Recognition of ClpS by an antibody Fv

The starting design is an antibody Fv modelled against two helical stretches of ClpS, the Clp protease adapter protein, from Nostocales. Its heavy chain (HC) lies along one stretch, while its light chain (LC) covers the other and reaches across to the first. Every structure and every judgement of binding here is computed, not measured.

Target: MSVETIEKRSTTRKLAPQYRVLLHNDDYNSMEYVVQVLMTTVPSITQPQAISIMMEAHTNGLALVITCAQEHAEFYCETLKSHGLSSTIEPDE

Starting design: VH: EVQLVQSGAEVKKPGESLKISCKGSGYTFTDYLIHWVRQAPGQRLEWMGSIGTSSGFTAYNQKFKDRFVFSLDTSVSTAYLQISSLKAEDTAVYYCARLTFRGLDYWGQGTTVTVSS VL: DIQMTQSPSSVSASVGDRVTITCSASQGEYILLNWYQQKPGKAPKLLIYHASNLQSGVPSRFSGSGSGTDFTLTISSLQPEDFATYYCQYNAGTESTFGGGTKLEIK

Structure prediction before any mutation:
Amino acid sequence: MSVETIEKRSTTRKLAPQYRVLLHNDDYNSMEYVVQVLMTTVPSITQPQAISIMMEAHTNGLALVITCAQEHAEFYCETLKSHGLSSTIEPDE
Amino acid sequence: EVQLVQSGAEVKKPGESLKISCKGSGYTFTDYLIHWVRQAPGQRLEWMGSIGTSSGFTAYNQKFKDRFVFSLDTSVSTAYLQISSLKAEDTAVYYCARLTFRGLDYWGQGTTVTVSS
Amino acid sequence: DIQMTQSPSSVSASVGDRVTITCSASQGEYILLNWYQQKPGKAPKLLIYHASNLQSGVPSRFSGSGSGTDFTLTISSLQPEDFATYYCQYNAGTESTFGGGTKLEIK
């Protein structure tokens, strides 16, 4: 088996389209609530990460929550919004 | 006013299937998740899972990943719970509720399902 | 997984009594704790959200308190219409976890 065969198989695969889930600043919800909603909505987010995301949204108006496939990004975004947070998604480049 | 109206009571035999409807009104249906909650006779409330009313994506309690299917028809602001291969242990009241920042703030009236031989 | 332990499982009290129901989370500090009232044959009704906020239309004799893992629902002066089962609930992202319930019987 040749190295070229292995490389061709690896270079032809496409990833599913990726989307960024964004958290926007809000003045209504407590920082503790935002952190808890982030951690419980996106299972891979740890408490330190959730605090960092919340602080970035507070300080800069916008923070990246996670990059993932479109279906999951849409669900995470609508879950955050259902909890009263401000969230959007956008394509990852 | 916000309302969730569920389909009527069902009496079924083991092995049959059923589909419960939950129609939302008085709000934008696709703004909020729908949760399904079961209560067997004399038992506690038991969370079954949720569905994103915009995305259609579902999160199931692992106990309910078999035989229980959530679906939607957003054109009529309705969520559905389908139960296949019914068992006597499925005898319960089934509720839908919408999720907001306040939690499950509005609930359907419940659908009583009786499964008996 | 968060588990909610509710106590007592039942209580009998007289009209006018002060009644306290407790709910403990298995871990962490949680602001996402809610309280529901369920009367026989009826759907649950939201009473308290985020541990201490009274839902619209709920009488002021109901109050919630607590932080961390330990939470309390208090009825300051029990009324005959307060006969019901009370549930705490951890409202978490796409999920919910309910306590075992407390059945309140009026003497």
């Amino acid at each position: 088996m040749s190295v070229e065969t292995i490389e061709k198989r690896s270079t032809t695969r496409k990833l599913a389209p990726q989307y960024r889930v964004l958290l926007h600043n809000d003045d209504y919800n407590s920082m503790e609530y935002v952190v808890q909603v982030l951690m419980t909505t996106v299972p891979s987010i740890t408490q330190p990460q959730a605090i960092s995301i919340m602080m970035e949204a507070h300080t800069n108006g916008l923070a990246l929550v996670i990059t993932c496939a479109q279906e999951h990004a849409e669900f995470y975004c609508e879950t955050l919004k259902s909890h009263g947070l401000s969230s959007t998604i956008e394509p990852d480049e | 006013e916000v309302q969730l109206v569920q389909s009527g009571a069902e009496v079924k035999k083991p092995g049959e299937s059923l589909k419960i409807s939950c129609k939302g009104s008085g709000y934008t249906f696709t703004d909020y998740l729908i949760h399904w909650v079961r209560q067997a006779p004399g038992q506690r409330l038991e969370w079954m899972g949720s569905i994103g009313t915009s995305s259609g994506f579902t999160a199931y309690n692992q106990k309910f990943k078999d035989r229980f299917v959530f679906s939607l028809d957003t054109s009529v602001s309705t969520a559905y719970l389908q139960i296949s291969s019914l068992k006597a242990e499925d005898t319960a009241v089934y509720y839908c509720a919408r999720l907001t920042f306040r939690g499950l703030d509005y609930w359907g009236q419940g659908t009583t399902v009786t499964v008996s031989s | 997984d968060i588990q909610m332990t509710q106590s007592p499982s039942s209580v009998s009290a007289s009209v006018g009594d002060r009644v306290t129901i407790t709910c403990s989370a298995s871990q962490g500090e949680y602001i996402l704790l809610n309280w529901y009232q369920q009367k026989p044959g009826k759907a649950p009704k939201l009473l308290i959200y985020h541990a201490s906020n009274l839902q619209s239309g709920v009488p002021s004799r109901f109050s919630g308190s607590g932080s961390g893992t330990d939470f309390t629902l208090t009825i300051s002066s029990l009324q005959p219409e307060d006969f019901a089962t009370y549930y705490c609930q951890y409202n978490a992202g796409t999920e919910s976890t309910f306590g075992g319930g407390t059945k309140l019987e009026i003497k």

Numbering is sequential along each chain. Binder residues are marked HC or LC, and unmarked residues belong to the target. CDR-H2 meets Phe75 and Glu78, and CDR-H3 meets Ser82 and His83. CDR-L1 rests on Glu32, Tyr33 and Gln36, while CDR-L3 spans Thr40, Phe75, Thr79 and His83. Each mutant is made from the best design so far, called the reference, and compared with it.

The first mutation is HC threonine 53 to arginine, at a CDR-H2 residue that grazes Glu78. When it is introduced, predicted binding declines sharply. No reliable pose emerges. Arginine might seem a natural partner for glutamate, but its long side chain may not fit this turn.

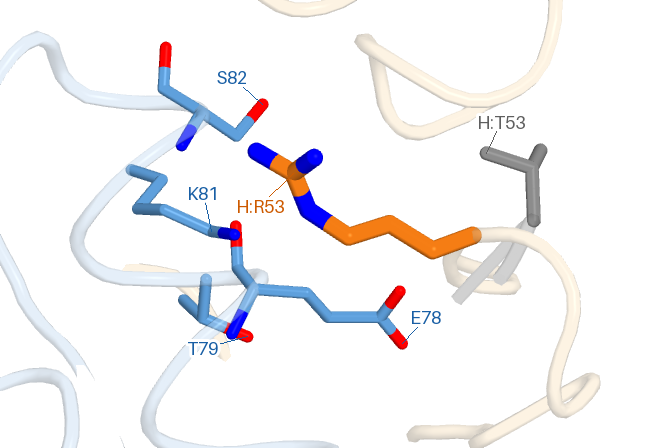
HC threonine 53 to arginine, overlaid on the reference pose near Glu78, Thr79, Lys81 and Ser82, with the old side chain gray, the new one orange and target residues blue. The close-ups each come from a single predicted structure, whose polar contacts are dashed; only those that persist from model to model count as bonds in the text.

LC tyrosine 30 to leucine replaces a CDR-L1 ring that only brushes Gln36. With this change, the reference is outperformed in the prediction. Leucine packs against Glu32, and HC Phe101 gains contact with Tyr33. The smaller side chain probably settles more readily against the helix. This mutant becomes the reference.

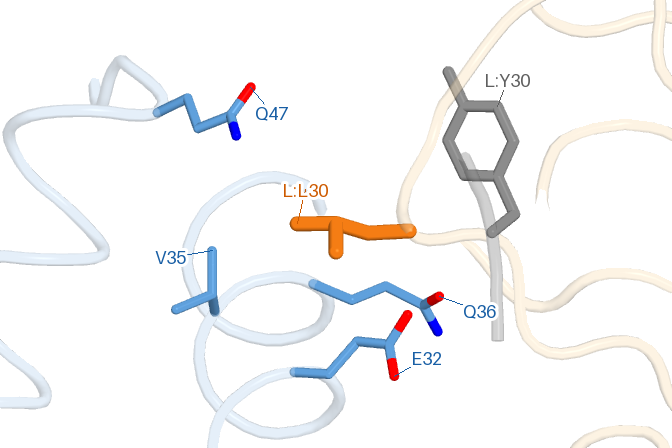
LC tyrosine 30 to leucine, with Glu32, Val35, Gln36 and Gln47.

The next mutant combines HC serine 55 to glycine with HC leucine 99 to phenylalanine. The serine hydrogen-bonds to Glu78, and the leucine packs on His83 and makes a backbone hydrogen bond with Ser82. The mutant behaves in the model as a severely compromised binder. It has no dependable pose. Loss of the hydroxyl or crowding by the ring could be responsible, and the two cannot be separated.

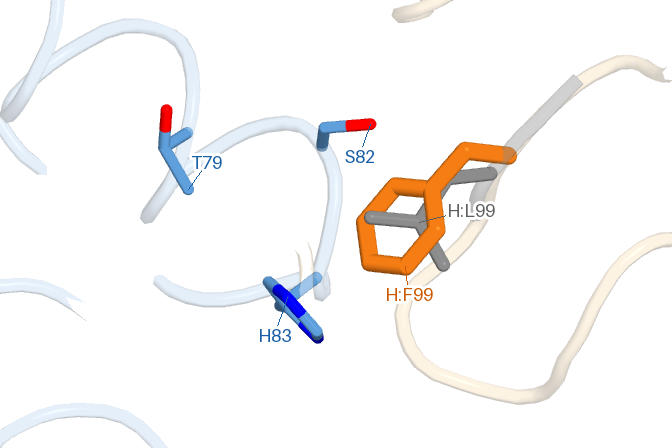
HC leucine 99 to phenylalanine, overlaid on the reference pose near Thr79, Ser82 and His83.

HC glycine 56 to asparagine alters a CDR-H2 position with no steady target contact. This one is dropped, with much weaker predicted binding. Asparagine makes no steady contact either, and HC Phe101 loses Tyr33. The contacts explain little, though the turn may need the backbone freedom of glycine.

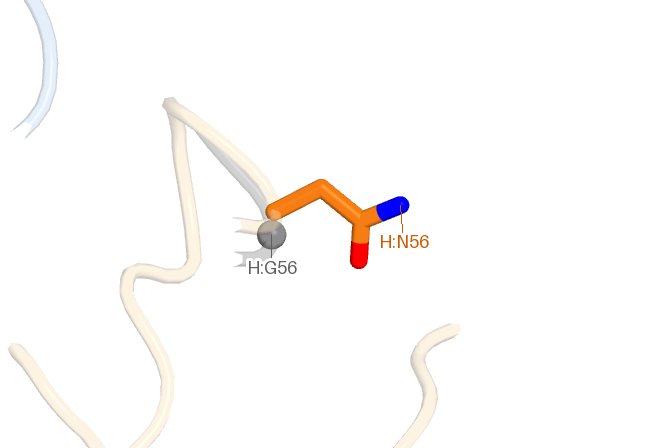
HC glycine 56 to asparagine, with no target residue near enough to draw.

HC threonine 53 to lysine changes a residue that, in the current reference, makes a backbone hydrogen bond with Glu78. When lysine is introduced, predicted binding falls steeply. No convincing pose is found. As with arginine, the nearby negative charge apparently cannot compensate for a long side chain here.

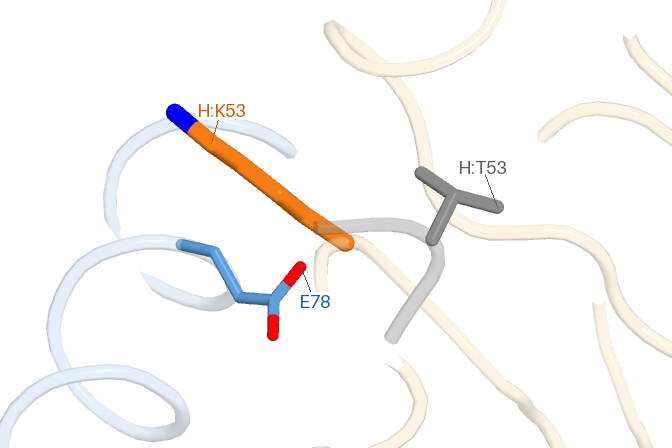
HC threonine 53 to lysine, overlaid on the reference pose beside Glu78.

LC tyrosine 90 to lysine replaces a CDR-L3 residue in light contact with Thr40. After this mutation, the reference remains the better predicted binder. Lysine holds no steady contact. HC Leu33 gains packing on Phe75 and LC Ala92 a backbone hydrogen bond with His83, but HC Phe101 loses Tyr33. The ring may matter chiefly as a support for its loop.

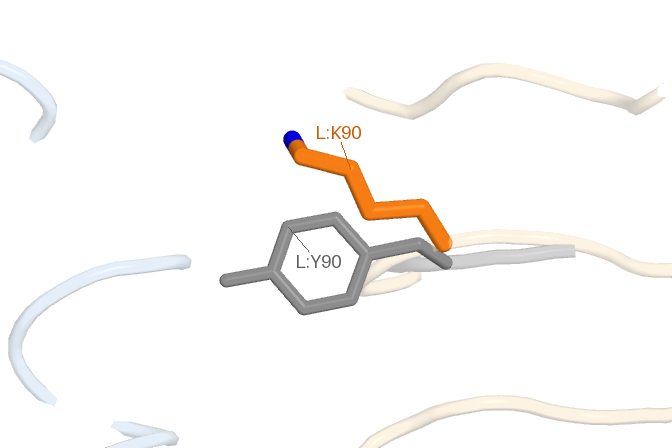
LC tyrosine 90 to lysine, with the earlier binder overlaid on the mutant's pose and no target residue near enough to draw.

HC glycine 52 to serine adds a side chain where CDR-H2 skims Phe75 and Glu78. The mutant is modelled as a far poorer binder. Its pose is uncertain, which suggests that even a small side chain obstructs the loop's close approach to the helix.

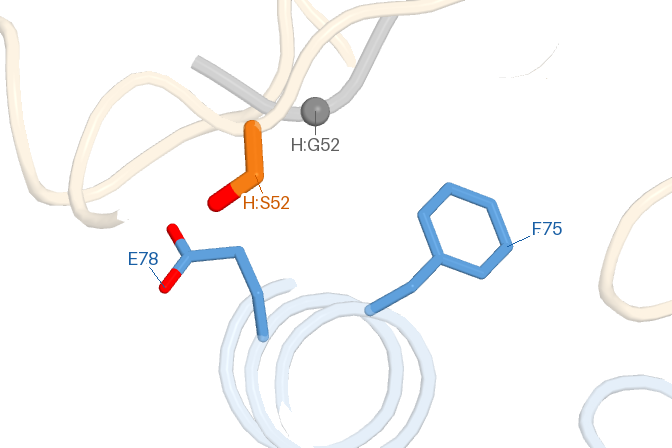
HC glycine 52 to serine, with Phe75 and Glu78.

Two CDR-L3 mutations come together, LC asparagine 91 to serine and LC threonine 94 to phenylalanine. The asparagine lightly touches Gln36 and His83, and the threonine packs on Phe75 and Thr79. The pair is a keeper, predicted to bind better. Serine just reaches His83, while phenylalanine retains both of the threonine's partners. HC Leu33 adds packing on Phe75, and LC Ile31 on Gln36. A broader nonpolar face plausibly suits Phe75, but neither mutation can be credited alone. Both enter the reference.

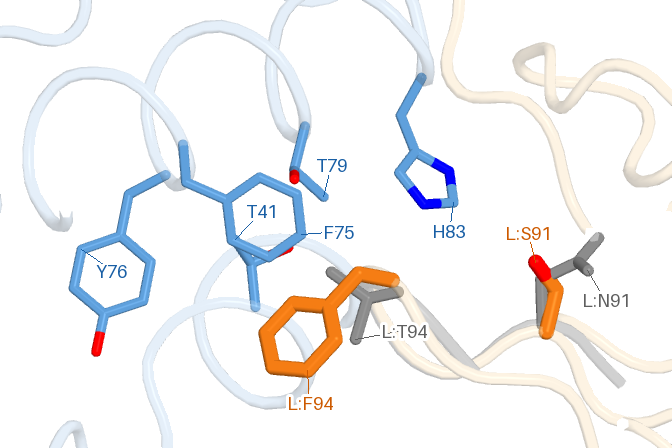
LC threonine 94 to phenylalanine and LC asparagine 91 to serine, with Thr41, Phe75, Tyr76, Thr79 and His83.

LC tyrosine 90 to valine shortens a side chain that now grazes both Gln36 and Thr40. When it is introduced, computed binding declines greatly. Valine has no steady contact, and the pose shifts. LC Leu30 gains Gln36, but LC Glu29 loses its backbone hydrogen bond to that residue, and LC Ile31 loses Glu32 and Gln36. The tyrosine seems to help position CDR-L1.

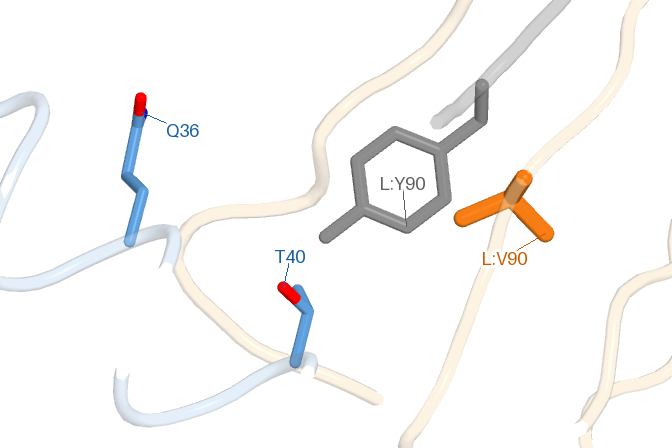
LC tyrosine 90 to valine, with Gln36 and Thr40.

HC glycine 52 to leucine places a nonpolar group at the position skimming Phe75 and Glu78. The reference is predicted to be much the better binder. The mutant cannot be placed with confidence. Since polar serine fares similarly, lack of room is the likely cause.

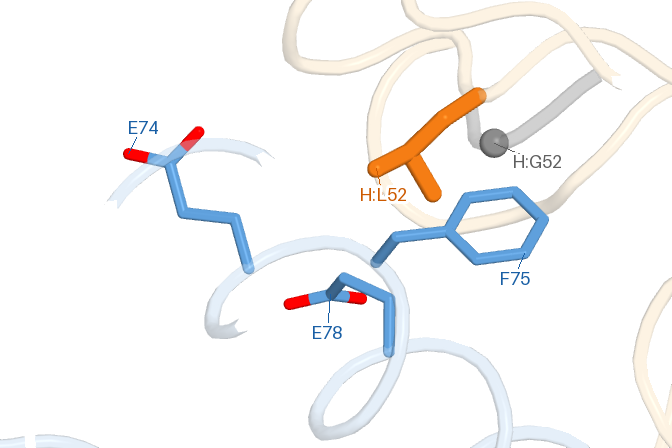
HC glycine 52 to leucine, with Glu74, Phe75 and Glu78.

HC serine 50 to methionine lengthens a CDR-H2 residue at the edge of Phe75. The mutant behaves as a much weaker binder in the calculation. No settled pose results. Methionine often packs well against aromatic rings, but this space is probably too small for it.

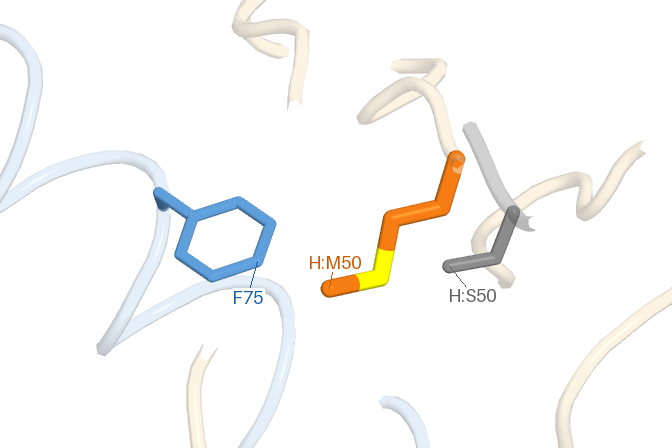
HC serine 50 to methionine, with Phe75.

HC phenylalanine 57 to glutamine replaces a CDR-H2 ring packed on Glu71, His72 and Phe75. It is discarded, as predicted binding is far worse. The pose is unreliable, presumably because a flexible amide cannot reproduce the ring's broad contact.

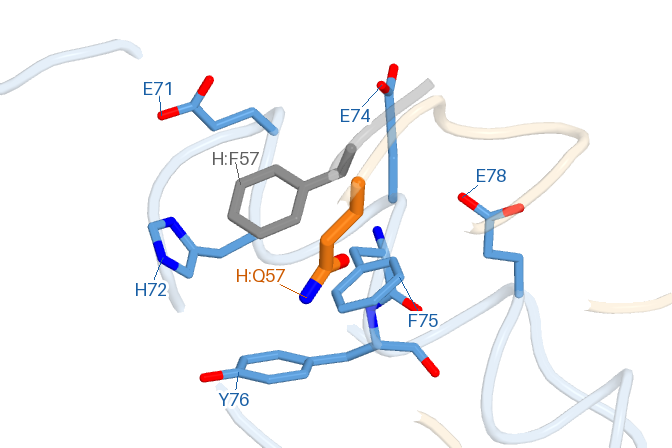
HC phenylalanine 57 to glutamine, overlaid on the reference pose near Glu71, His72, Phe75 and Glu78.

HC phenylalanine 57 to lysine puts a positive charge in place of the same ring, beside Glu71. When it is introduced, expected binding drops heavily. Again there is no trustworthy pose. Any attraction to the glutamate appears insufficient to replace aromatic packing.

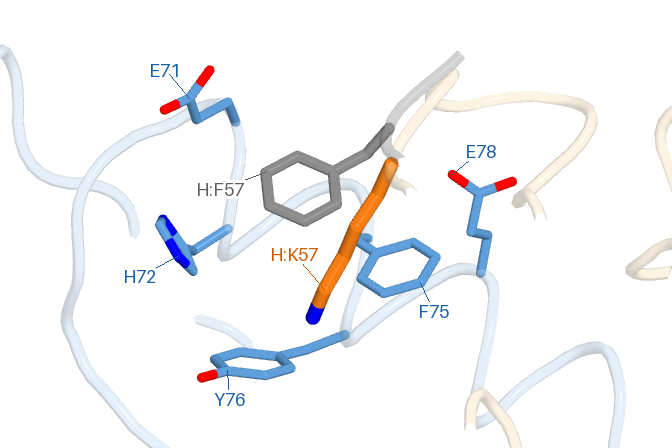
HC phenylalanine 57 to lysine, overlaid on the reference pose near Glu71, His72, Phe75 and Glu78.

HC leucine 99 to phenylalanine is now paired with LC tyrosine 90 to aspartate. The leucine contacts Ser82 and His83, and the tyrosine brushes Gln36 and Thr40. The reference stays well ahead in predicted binding. Phenylalanine keeps the packing on His83 but not the hydrogen bond with Ser82, and aspartate has no steady partner. HC Ser55 gains Glu74, and LC Leu30 gains Gln36 and Met39. However, HC Phe101 loses Tyr33, LC Glu29 loses its bond to Gln36, and LC Ile31 loses Glu32. The CDR-L1 losses resemble those with valine at LC position 90, although either mutation may contribute.

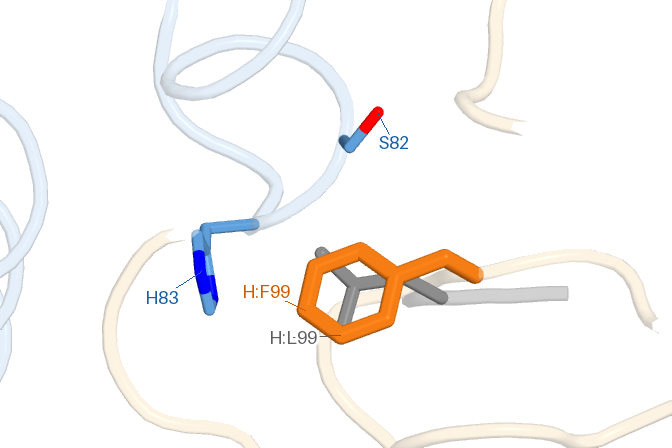
HC leucine 99 to phenylalanine, with Ser82 and His83.

HC isoleucine 51 to valine trims a CDR-H2 residue in marginal contact with Phe75. The mutant is modelled as about equivalent to the reference, which is retained. Valine keeps the same faint contact, so the missing carbon probably contributes little.

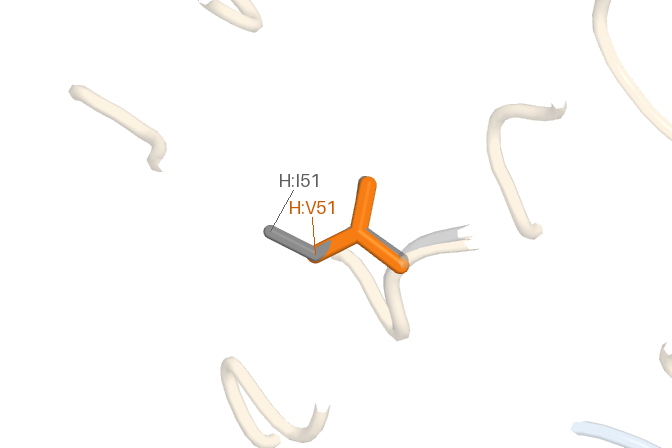
HC isoleucine 51 to valine, with no target residue near enough to draw.

HC serine 54 to isoleucine changes a CDR-H2 residue that makes a backbone hydrogen bond with Glu78. This mutant is kept as the new reference, with better predicted binding. The bond survives, and isoleucine also packs on Glu78. HC Ser55 gains packing on Glu74, and LC Tyr90 a hydrogen bond to Gln36. The branched side chain probably covers the nonpolar stem of the glutamate while leaving its carboxylate available.

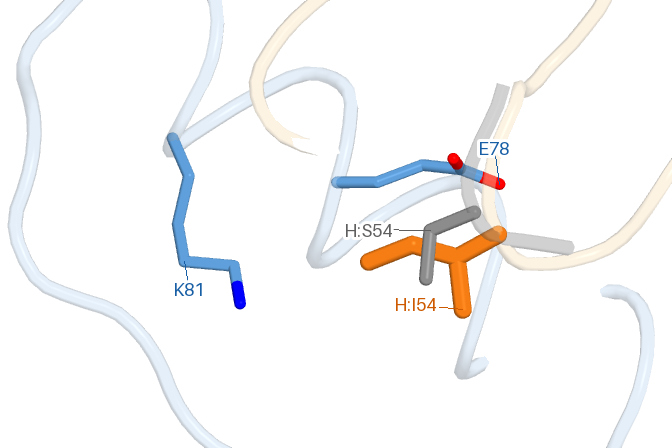
HC serine 54 to isoleucine, with Glu78 and Lys81.

HC phenylalanine 57 to arginine exchanges the ring on Glu71, His72 and Phe75 for a flat, charged group on a long tether. When it is introduced, predicted binding deteriorates sharply. No credible pose remains. Together with glutamine and lysine, this suggests that flexible polar side chains cannot stand in for the ring.

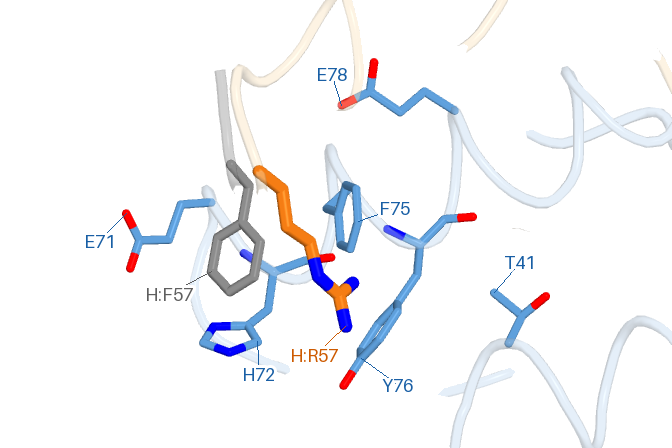
HC phenylalanine 57 to arginine, overlaid on the reference pose near Glu71, His72, Phe75 and Glu78.

The best design carries LC tyrosine 30 to leucine, LC asparagine 91 to serine, LC threonine 94 to phenylalanine and HC serine 54 to isoleucine. It is predicted to bind far better than the start, with a confidently modelled interface.

Final design: VH: EVQLVQSGAEVKKPGESLKISCKGSGYTFTDYLIHWVRQAPGQRLEWMGSIGTISGFTAYNQKFKDRFVFSLDTSVSTAYLQISSLKAEDTAVYYCARLTFRGLDYWGQGTTVTVSS VL: DIQMTQSPSSVSASVGDRVTITCSASQGELILLNWYQQKPGKAPKLLIYHASNLQSGVPSRFSGSGSGTDFTLTISSLQPEDFATYYCQYSAGFESTFGGGTKLEIK

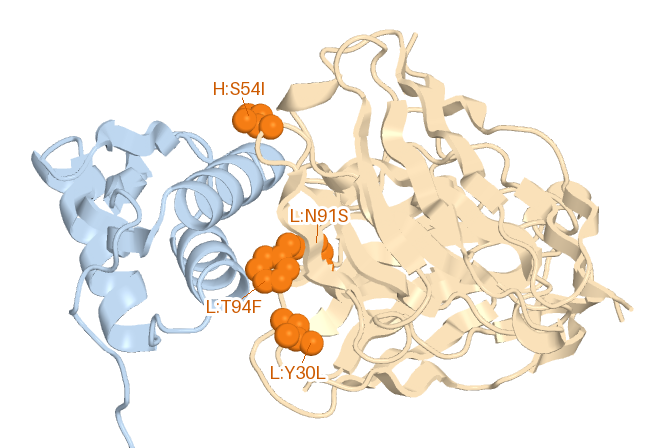
The final complex, with the target pale blue, the binder pale orange and the side chains that differ from the start as orange spheres.

The predictions favor a binder that surrounds Phe75 with nonpolar side chains, here HC Leu33, HC Phe57, HC Ala59 and LC Phe94. Glu78 is best served by hydrogen bonds from HC positions 53 to 55, with a branched nonpolar side chain at HC position 54. HC Leu99 and HC Phe101 hold Ser82 and His83 through backbone bonds and packing. Along Glu32, Tyr33 and Gln36, the models favor aliphatic residues at LC positions 30 to 32, with LC Tyr90 retained nearby. They disfavor long positive side chains at HC positions 53 and 57 despite the neighbouring glutamates, added bulk at HC position 50, replacement of the glycines at HC positions 52 and 56, and loss of the ring at HC position 57 or LC position 90.